Interviewer: The target is a T6SS immunity protein of the Tli4 family, from Enterobacteriaceae.

Target sequence: METEHGITLYKSRKKINGLEISEWWVRKQIMLNSEPSRDYEFNLAIHEDKKNNKQLLKLVMNYSVDILHADNALTEHELMALWESITGTIKYHPTQW

Starting antibody Fv, numbered sequentially along each chain: VH: QVQLQQSGAEVKKPGESLKISCEASGYTSKYEHFGWVRQMPGKGLEWMGIIFLFSGETRYSPPFQGQVTITADRSITTAYLEWSSLKASDTAMYYCARIDTDSGPDVLDPWGQGTLVTVSS VL: DIQMTQSPDSLAVSLGERATINCESSQTSLSDKYLFSFLAWYQQKPGQPPKLLISWVSKRASGVPDRFSGSGSGTSFTLTISSLQAEDVAVYYCQQEFQFLFTFGQGTRLEIK

Predicted structure:
């Protein structure tokens, strides 16, 4: 009951150079320890595009906002920008050939 | 200091299609969320749904699911509300609003000026 | 499904007097573990779009006069105008939000007596 699924803010699934890249961003609002919380979870997963679907990388960024004391929290836009700056550093050239 | 400018009033007949717009300007970001609110003549405010500009994902209030389509053009920071086949009961004022997520709670601020849609024979 | 019920539907108050508008949420299955109310109040003057007055039950939006105040808890909320002025003639809406589903009260029309 307390771990309801959140709202998907973004989702993507791409195939690049034999890799499958999945990304999904989730926001949920819950009561945590009797306080209202807004929780963000940003996910990226990279698998081999083969039968075994071997996972090569999993990145997760979690961020919780105490809604009653949000003055010092990162905003939703700032969190999305931060995540993009992190994932923008990933290189999708797994080998050289 | 975001401003929302909606397209002008429309007079349509039942069965016609329509697409109205809401353009955001000022200090906007590619991560904005926009919503649509219907106000039928002499009635209150009804939440229709939201679009997340960055992803193009939408979430509709149940009465409006399958009744309208919300889309966006990220390049001009513009949200749209579409009908494929208007009904007389679609006669209303339609507001767009920005979802302000920065102040802790989500609120609708600012609102567009409204687009009056009149559907009659 | 959250329903918001305002009372009264309309209200006439003399200039300088106190106006009180109530809003009740139908969240009868409220669990502090799962839901919390982001209650807001909006003002819609004749011929104008709605304008945000108050967020999070009691936080006034920028530029909103001190005469506007909000209070409440649980499922019962109140908007108070401590000294009514002519420019306060409007319809007032309460609103709750849960995961981007915004639910409005039916509105309360405020007039000068």
């Amino acid at each position: 009951m307390e771990t309801e699924h959140g709202i998907t803010l973004y989702k993507s699934r791409k195939k690049i150079n034999g890799l499958e890249i999945s990304e999904w961003w989730v926001r949920k609002q819950i009561m945590l320890n009797s306080e209202p919380s807004r929780d963000y979870e940003f996910n990226l997963a990279i698998h081999e595009d083969k039968k075994n679907n071997k996972q090569l990388l999993k990145l997760v960024m979690n961020y919780s906002v105490d809604i009653l004391h949000a003055d010092n929290a990162l905003t939703e836009h700032e969190l999305m920008a931060l995540w993009e700056s992190i994932t923008g550093t990933i290189k999708y050239h797994p080998t050289q050939w | 200091q975001v401003q929302l400018q909606q397209s002008g009033a429309e007079v349509k007949k039942p069965g016609e299609s329509l697409k109205i717009s809401c353009e955001a300007s000022g200090y906007t970001s590619k991560y904005e969320h926009f919503g649509w609110v219907r106000q039928m003549p002499g009635k209150g405010l009804e939440w229709m749904g939201i679009i997340f500009l960055f992803s193009g994902e939408t979430r509709y209030s149940p009465p409006f699911q399958g009744q309208v389509t919300i889309t966006a053009d990220r390049s001009i920071t513009t949200a749209y509300l579409e009908w494929s086949s208007l009904k007389a009961s679609d006669t209303a004022m339609y507001y767009c609003a920005r979802i302000d997520t920065d102040s802790g709670p989500d609120v609708l601020d600012p609102w567009g000026q409204g687009t009056l849609v009149t559907v009659s024979s | 499904d959250i329903q918001m019920t305002q009372s009264p539907d309309s209200l006439a108050v003399s200039l300088g007097e106190r106006a009180t508008i109530n809003c009740e949420s139908s969240q009868t299955s409220l669990s502090d573990k799962y839901l919390f109310s982001f209650l807001a109040w909006y003002q819609q003057k004749p011929g104008q779009p709605p304008k945000l007055l108050i967020s999070w039950v009691s936080k006034r939006a920028s530029g909103v006069p001190d005469r506007f105040s909000g209070s409440g808890s649980g499922t019962s909320f109140t908007l108070t105008i401590s000294s009514l002025q002519a420019e306060d003639v409007a319809v007032y809406y309460c609103q709750q939000e849960f995961q981007f589903l915004f639910t409005f009260g039916q509105g309360t029309r405020l007039e000068i007596k």

Designer: Every structure and outcome here is computed by a prediction model, with nothing measured in a lab.

Interviewer: The first candidate combines VH D102M and VL F100Y. In CDR-H3, D102 rests against target T75, while F100 in CDR-L3 touches target I7, L9 and R27. What happens?

Designer: The pair is predicted to bind far worse, with no reliable placement on the target. Either substitution could be responsible, and neither is kept.

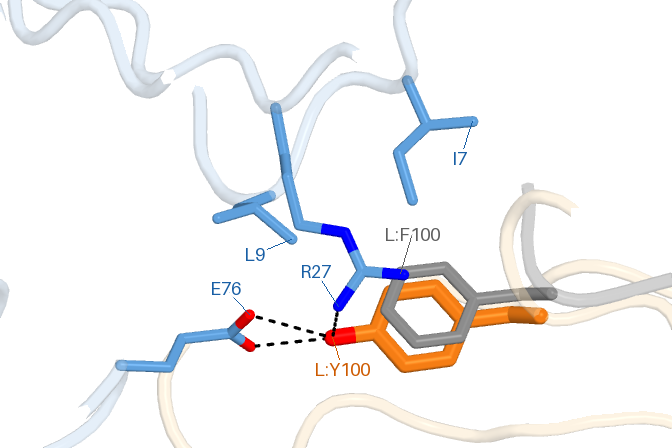
VL F100Y near target I7, L9, R27 and E76, with the old side chain gray, the new one orange and target residues blue. Dashes in these pictures mark polar contacts in a single prediction; the discussion ignores those that don't recur across predictions.

Interviewer: What about VL F100M alone, replacing that same ring?

Designer: It is predicted to be harmless but no improvement, so the starting design remains the current lead. Methionine reaches target I7 and R27 but not L9, and VL F38 leaves target Q29. A flexible hydrophobic chain apparently can stand in for the ring.

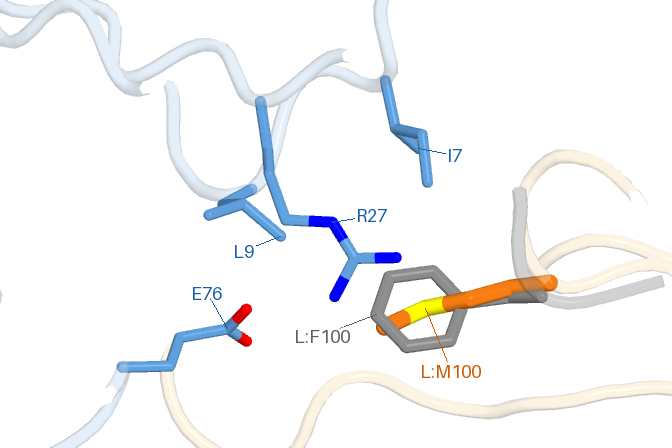
VL F100M beside target I7, L9, R27 and E76.

Interviewer: VH S55, in CDR-H2, hydrogen-bonds to the backbone of target L9 and touches Y10. How does S55H fare?

Designer: It is expected to hurt, so serine stays. Histidine preserves both interactions, and VH R59 and VL W56 gain contacts, but VL F36 loses target I30, M31 and I67. The larger side chain may nudge the antibody, at a cost across the interface.

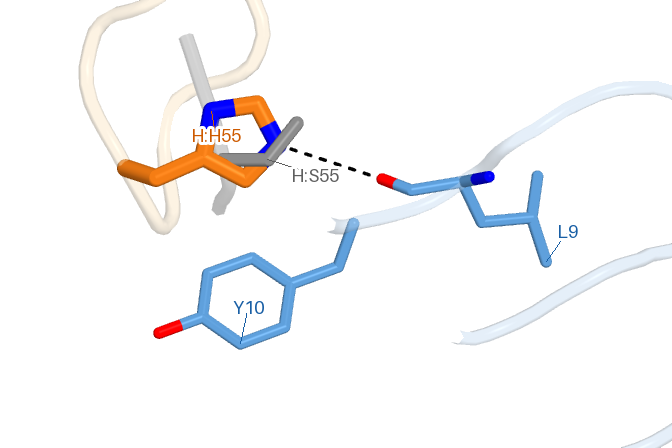
VH S55H with target L9 and Y10.

Interviewer: Its neighbor VH F54 lies against target Y10, W25 and E84. And with F54N?

Designer: That candidate is far inferior by the score and has no dependable binding position. A small polar amide probably cannot replace a ring nestled against two target aromatics.

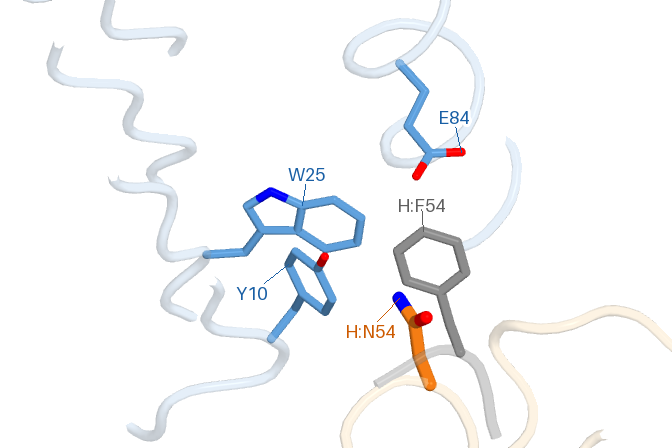
VH F54N with target Y10, W25 and E84.

Interviewer: Take VH E57D with VH R59K, both in CDR-H2. E57 only grazes target K11, and R59 leans on target I7.

Designer: Together they are predicted to be neutral, and are not adopted. D57 has no lasting contact, and K59 just brushes I7. VH S55 loses its hydrogen bond, while VL Y34 replaces VL F36 against target I30. Both substitutions conserve charge, which may explain the tolerance.

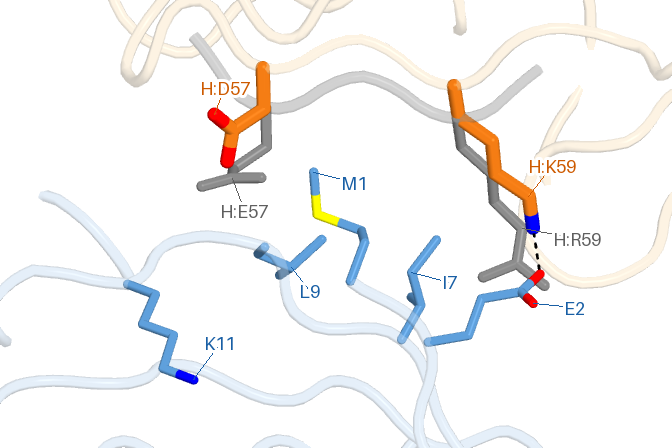
VH R59K and E57D near target E2, I7, L9 and K11.

Interviewer: Suppose VH E57K comes with VL Y34N, whose CDR-L1 tyrosine scarcely reaches target Q29 and M31?

Designer: This candidate is predicted to bind better and becomes the current lead. K57 settles against target T8, and N34 makes a backbone-to-backbone hydrogen bond with target M31. Two marginal positions now engage target strands, which plausibly helps, though I cannot divide the credit.

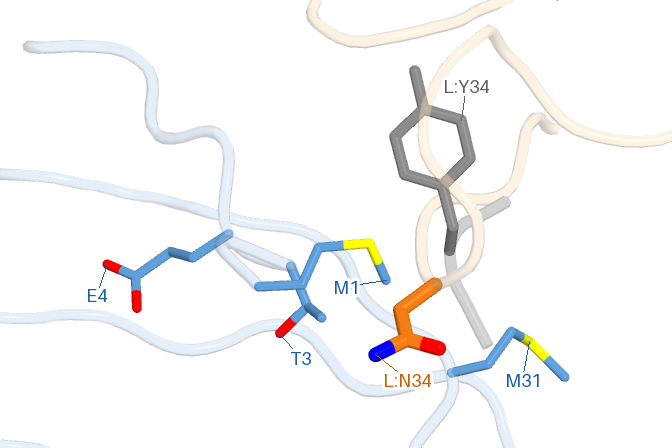
VL Y34N with target M31, M1, T3 and E4.

Interviewer: In this design, VL F100 contacts target I7 and R27. What does F100P do?

Designer: It is expected to hurt badly, leaving no trustworthy pose. Proline lacks the reach of phenylalanine or methionine and constrains the backbone, so it may distort CDR-L3. It is discarded.

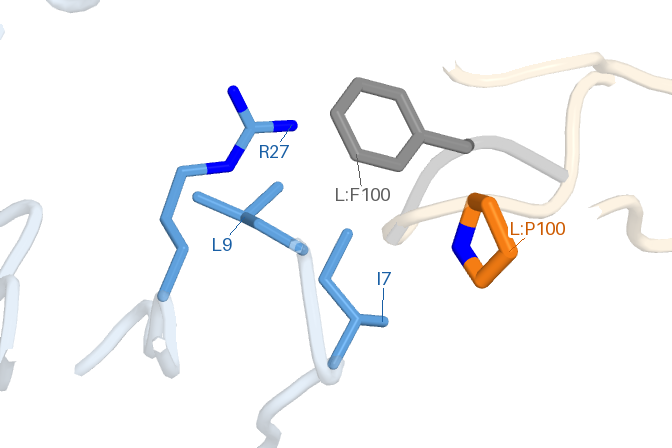
VL F100P with target I7, L9 and R27.

Interviewer: Consider VH E32Q plus VL F36W. E32, in CDR-H1, touches target H77, and F36, in CDR-L1, covers target Q29, I30, M31, P36 and I67.

Designer: The combination is inferior by the score and is dropped. Q32 loses steady contact, whereas W36 adds target S37 and R38 and hydrogen-bonds to the backbones of I30 and S37. Losing the acid beside H77 might outweigh those gains, but this pair cannot establish that.

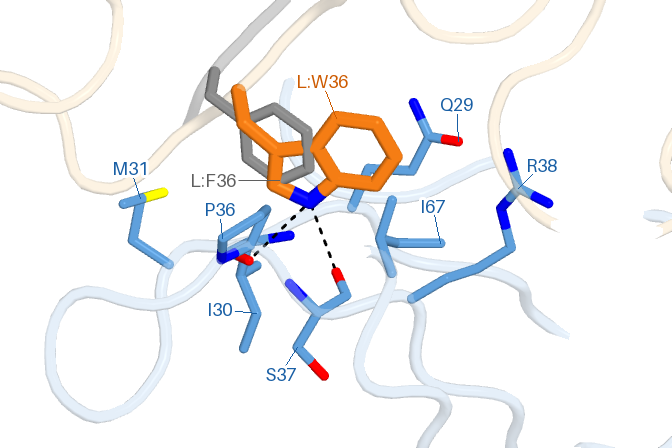
VL F36W with target Q29, I30, M31, P36, S37, R38 and I67.

Interviewer: VH H33, also in CDR-H1, hydrogen-bonds to E76 on the target's helix. How about H33Y?

Designer: It is predicted to be helpful and joins the current lead. Tyrosine retains a hydrogen bond to E76 while packing against both E76 and target L9. VH F52 gains target W25 and M80, and VH K57 gains L9, although VH R59 leaves I7. The longer ring seems to bridge helix and strand, helping its neighbors settle.

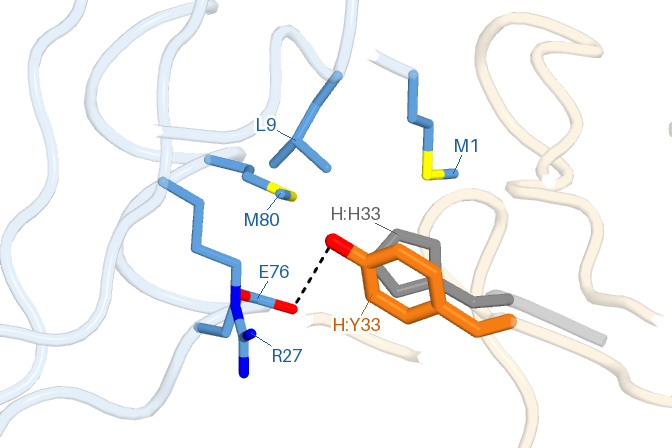
VH H33Y among target L9, R27, E76 and M80.

Interviewer: VH T101, in CDR-H3, also sits against target E76. What comes of T101R?

Designer: It is predicted to bind worse, so threonine stays. Arginine forms a salt bridge with E76 but comes close to the positive target R27, and VH K57 loses target T8 and L9. Repulsion or the extra bulk could outweigh the new bridge.

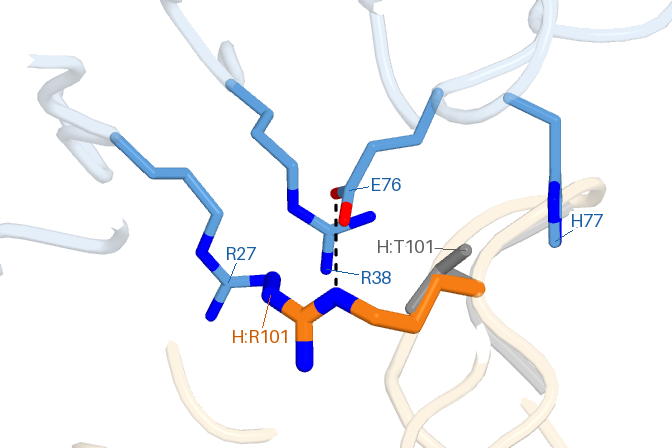
VH T101R with target R27, R38, E76 and H77.

Interviewer: Now take VH Y33L with VH F52Y. Y33 spans target L9 and E76, and F52, in CDR-H2, meets target L9, W25 and M80.

Designer: They are expected to hurt greatly and are rejected. The antibody shifts, L33 only skims target H77, Y52 retains just L9, and VH K57 loses T8 and L9. Leucine cannot supply the hydrogen bond, and a hydroxyl may fit poorly at 52, but their effects are not separable.

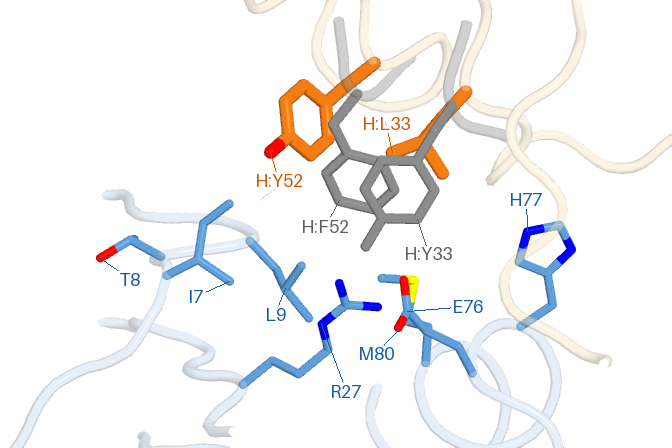
VH F52Y and Y33L near target L9, E76, H77 and M80.

Interviewer: What about VL F36W by itself? In the current lead, F36 touches target Q29, I30 and M31.

Designer: It is superior by the score and is carried forward. Tryptophan extends to target P36, S37, R38 and I67, with hydrogen bonds to the backbones of I30 and S37. VL E97 gains a hydrogen bond to target Q29, while VH P105 loses its packing on I67. The broad indole, with its NH donor, appears well suited to these strands. That casts suspicion on VH E32Q in the earlier pairing, although VH Y33 has also arrived since.

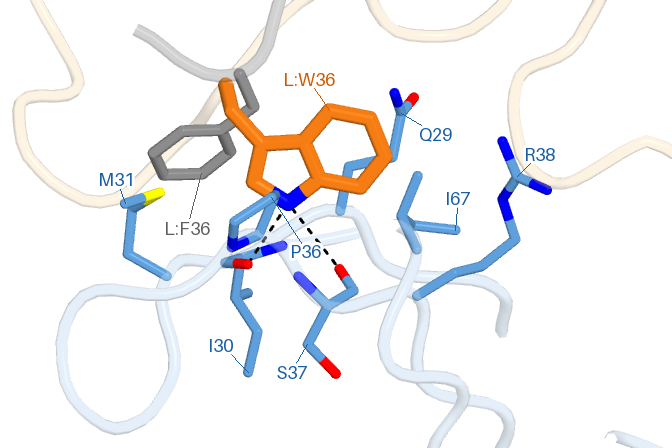
VL F36W with target Q29, I30, M31, P36, S37, R38 and I67.

Interviewer: VL F100 now lies against target I7, L9 and R27. How does F100D compare?

Designer: It is predicted to be harmful and is not kept. Aspartate touches I7 and forms a salt bridge with R27, but misses L9. VH Y33 also loses L9, and VL Q99 loses its backbone hydrogen bond to target Q29. Given methionine's showing, hydrophobic reach seems more valuable here than charge pairing.

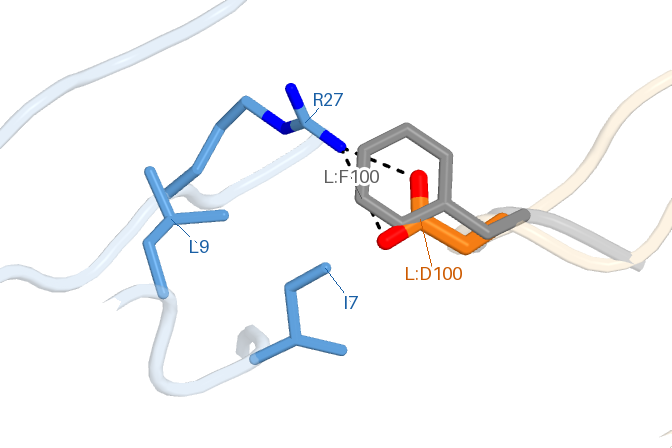
VL F100D with target I7, L9 and R27.

Interviewer: Another candidate has VH S29G and VH S55L. S29, in CDR-H1, hydrogen-bonds to target H77, and S55 to the backbone of target L9, beside Y10.

Designer: It is predicted to bind much worse, so both serines stay. G29 makes no stable contact, and L55 keeps only Y10. VH F52 loses target W25, and VH F54 loses both Y10 and W25. New hydrogen bonds from VH T101 and D102 do not compensate. The serines may help position the aromatic cluster, though either substitution could dominate.

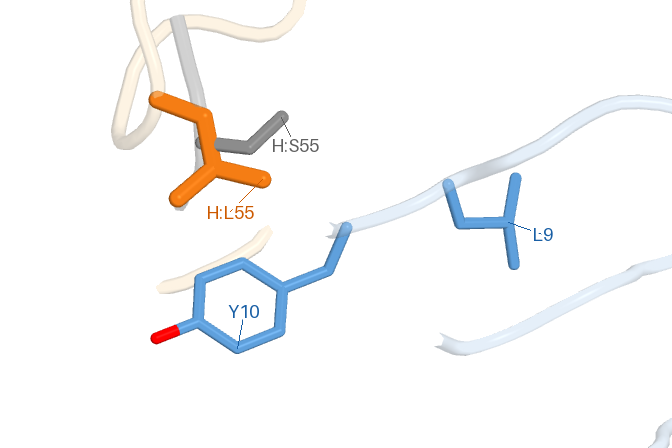
VH S55L with target L9 and Y10.

Interviewer: What if VH T101R, at target E76, is paired with VH P105A? That CDR-H3 proline has only glancing contact with target R38 and I67.

Designer: The pair is inferior by the score and is set aside. R101 makes a salt bridge with E76 and a hydrogen bond to target H77, while A105 hardly reaches R38. VH Y31 loses its backbone hydrogen bond to H77, and VL Q99 leaves target I7. In both arginine candidates contacts disappear elsewhere, suggesting crowding, though alanine's share is unknown.

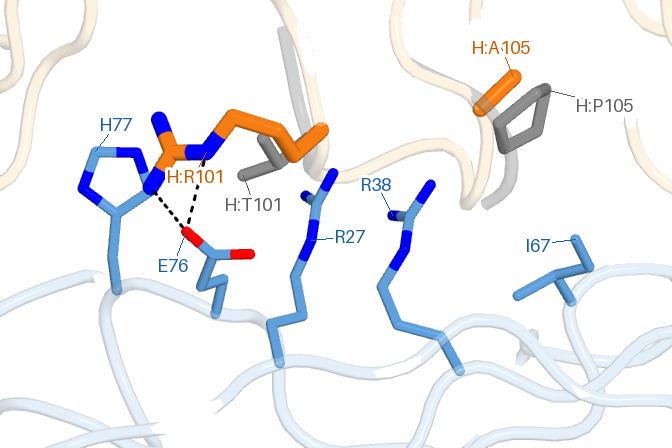
VH T101R and P105A near target R27, R38, I67, E76 and H77.

Interviewer: VH Y31, in CDR-H1, packs against target W25, H77, M80, A81 and E84, hydrogen-bonding to E84 and, through its backbone, H77. What about Y31E?

Designer: It is predicted to be very harmful, with no credible pose, so tyrosine stays. Glutamate removes a broad ring from the helix and would put negative charge near E84, and both probably matter.

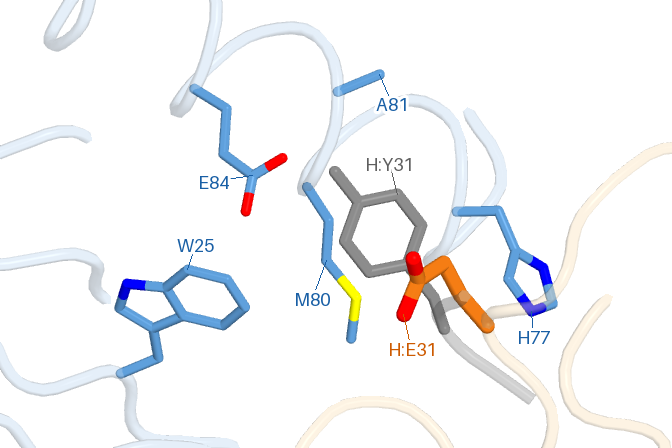
VH Y31E with target W25, H77, M80, A81 and E84.

Interviewer: And VH F52V alone, replacing the ring that meets target L9, W25 and M80?

Designer: It is far inferior by the score and is rejected. Valine holds only L9. VH R59 regains target I7, but VH E32 leaves target H77, VH Y31 loses its backbone bond there, and VH K57 leaves L9. Valine is hydrophobic but probably too short to fill this space.

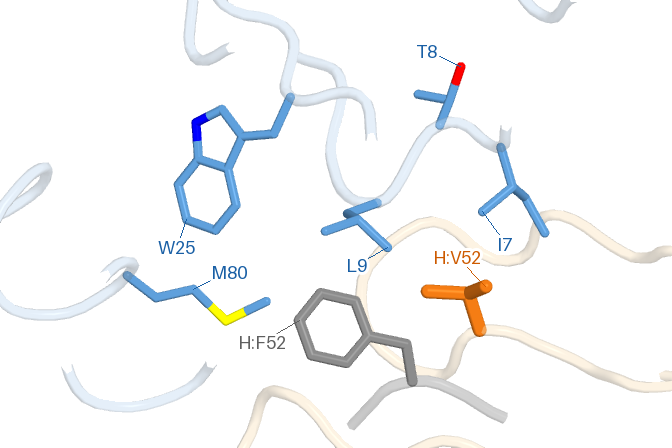
VH F52V with target I7, L9, W25 and M80.

Interviewer: How does VH F52V do alongside VL Q99T? In CDR-L3, Q99 touches target I7, and its backbone hydrogen-bonds to target Q29.

Designer: This candidate is also predicted to bind far worse, with no convincing placement. F52V alone could account for a large drop, so this says little about threonine. Neither is kept.

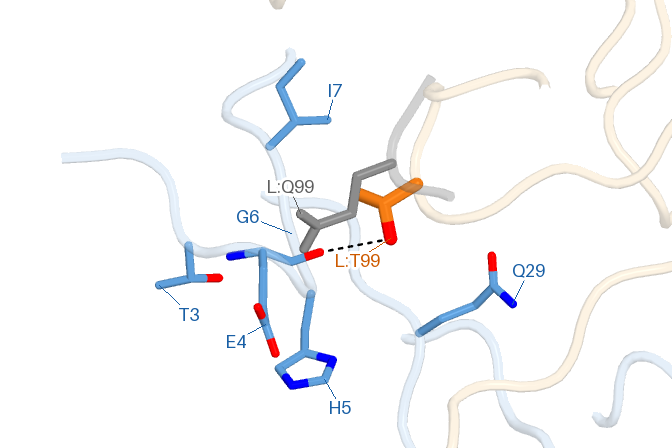
VL Q99T near target E4, H5, G6, I7 and Q29.

Interviewer: Which design comes out best?

Designer: The one carrying VH H33Y and E57K with VL Y34N and F36W. It is predicted to bind far better than the start, with a confidently modelled interface.

Its sequence is: VH: QVQLQQSGAEVKKPGESLKISCEASGYTSKYEYFGWVRQMPGKGLEWMGIIFLFSGKTRYSPPFQGQVTITADRSITTAYLEWSSLKASDTAMYYCARIDTDSGPDVLDPWGQGTLVTVSS VL: DIQMTQSPDSLAVSLGERATINCESSQTSLSDKNLWSFLAWYQQKPGQPPKLLISWVSKRASGVPDRFSGSGSGTSFTLTISSLQAEDVAVYYCQQEFQFLFTFGQGTRLEIK

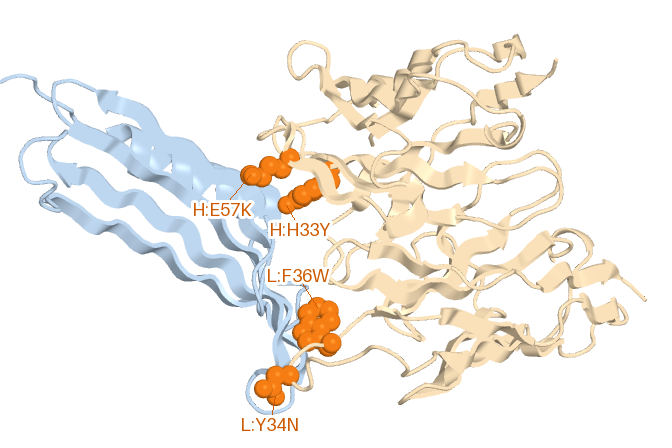
The whole final complex, with the target pale blue, the binder pale orange and side chains that differ from the start as orange spheres.

Interviewer: What does this target want from a binder?

Designer: The predictions favor aromatic coverage of its helix and neighboring strands. That means tyrosine at VH 31 along the helix, tyrosine at VH 33 bridging target L9 and E76, and phenylalanines at VH 52 and 54 around target W25. They favor tryptophan at VL 36, which combines broad packing with bonds to the target backbone, and a long hydrophobic side chain, phenylalanine or methionine, at VL 100.

Around those, they favor small polar residues at VH 55 and 101, and VH K57 with VL N34 as a pair. VH S29 and E32 look worth retaining, though the evidence comes only from paired substitutions. Modelled salt bridges from VH K30 to target E84, and from VH D106 to target R27 and R38, persist but are untested.

The predictions disfavor shrinking the central rings, placing an acid at VH 31 or proline at VL 100, and pursuing a salt bridge at the expense of existing contacts, as with VH T101R and VL F100D.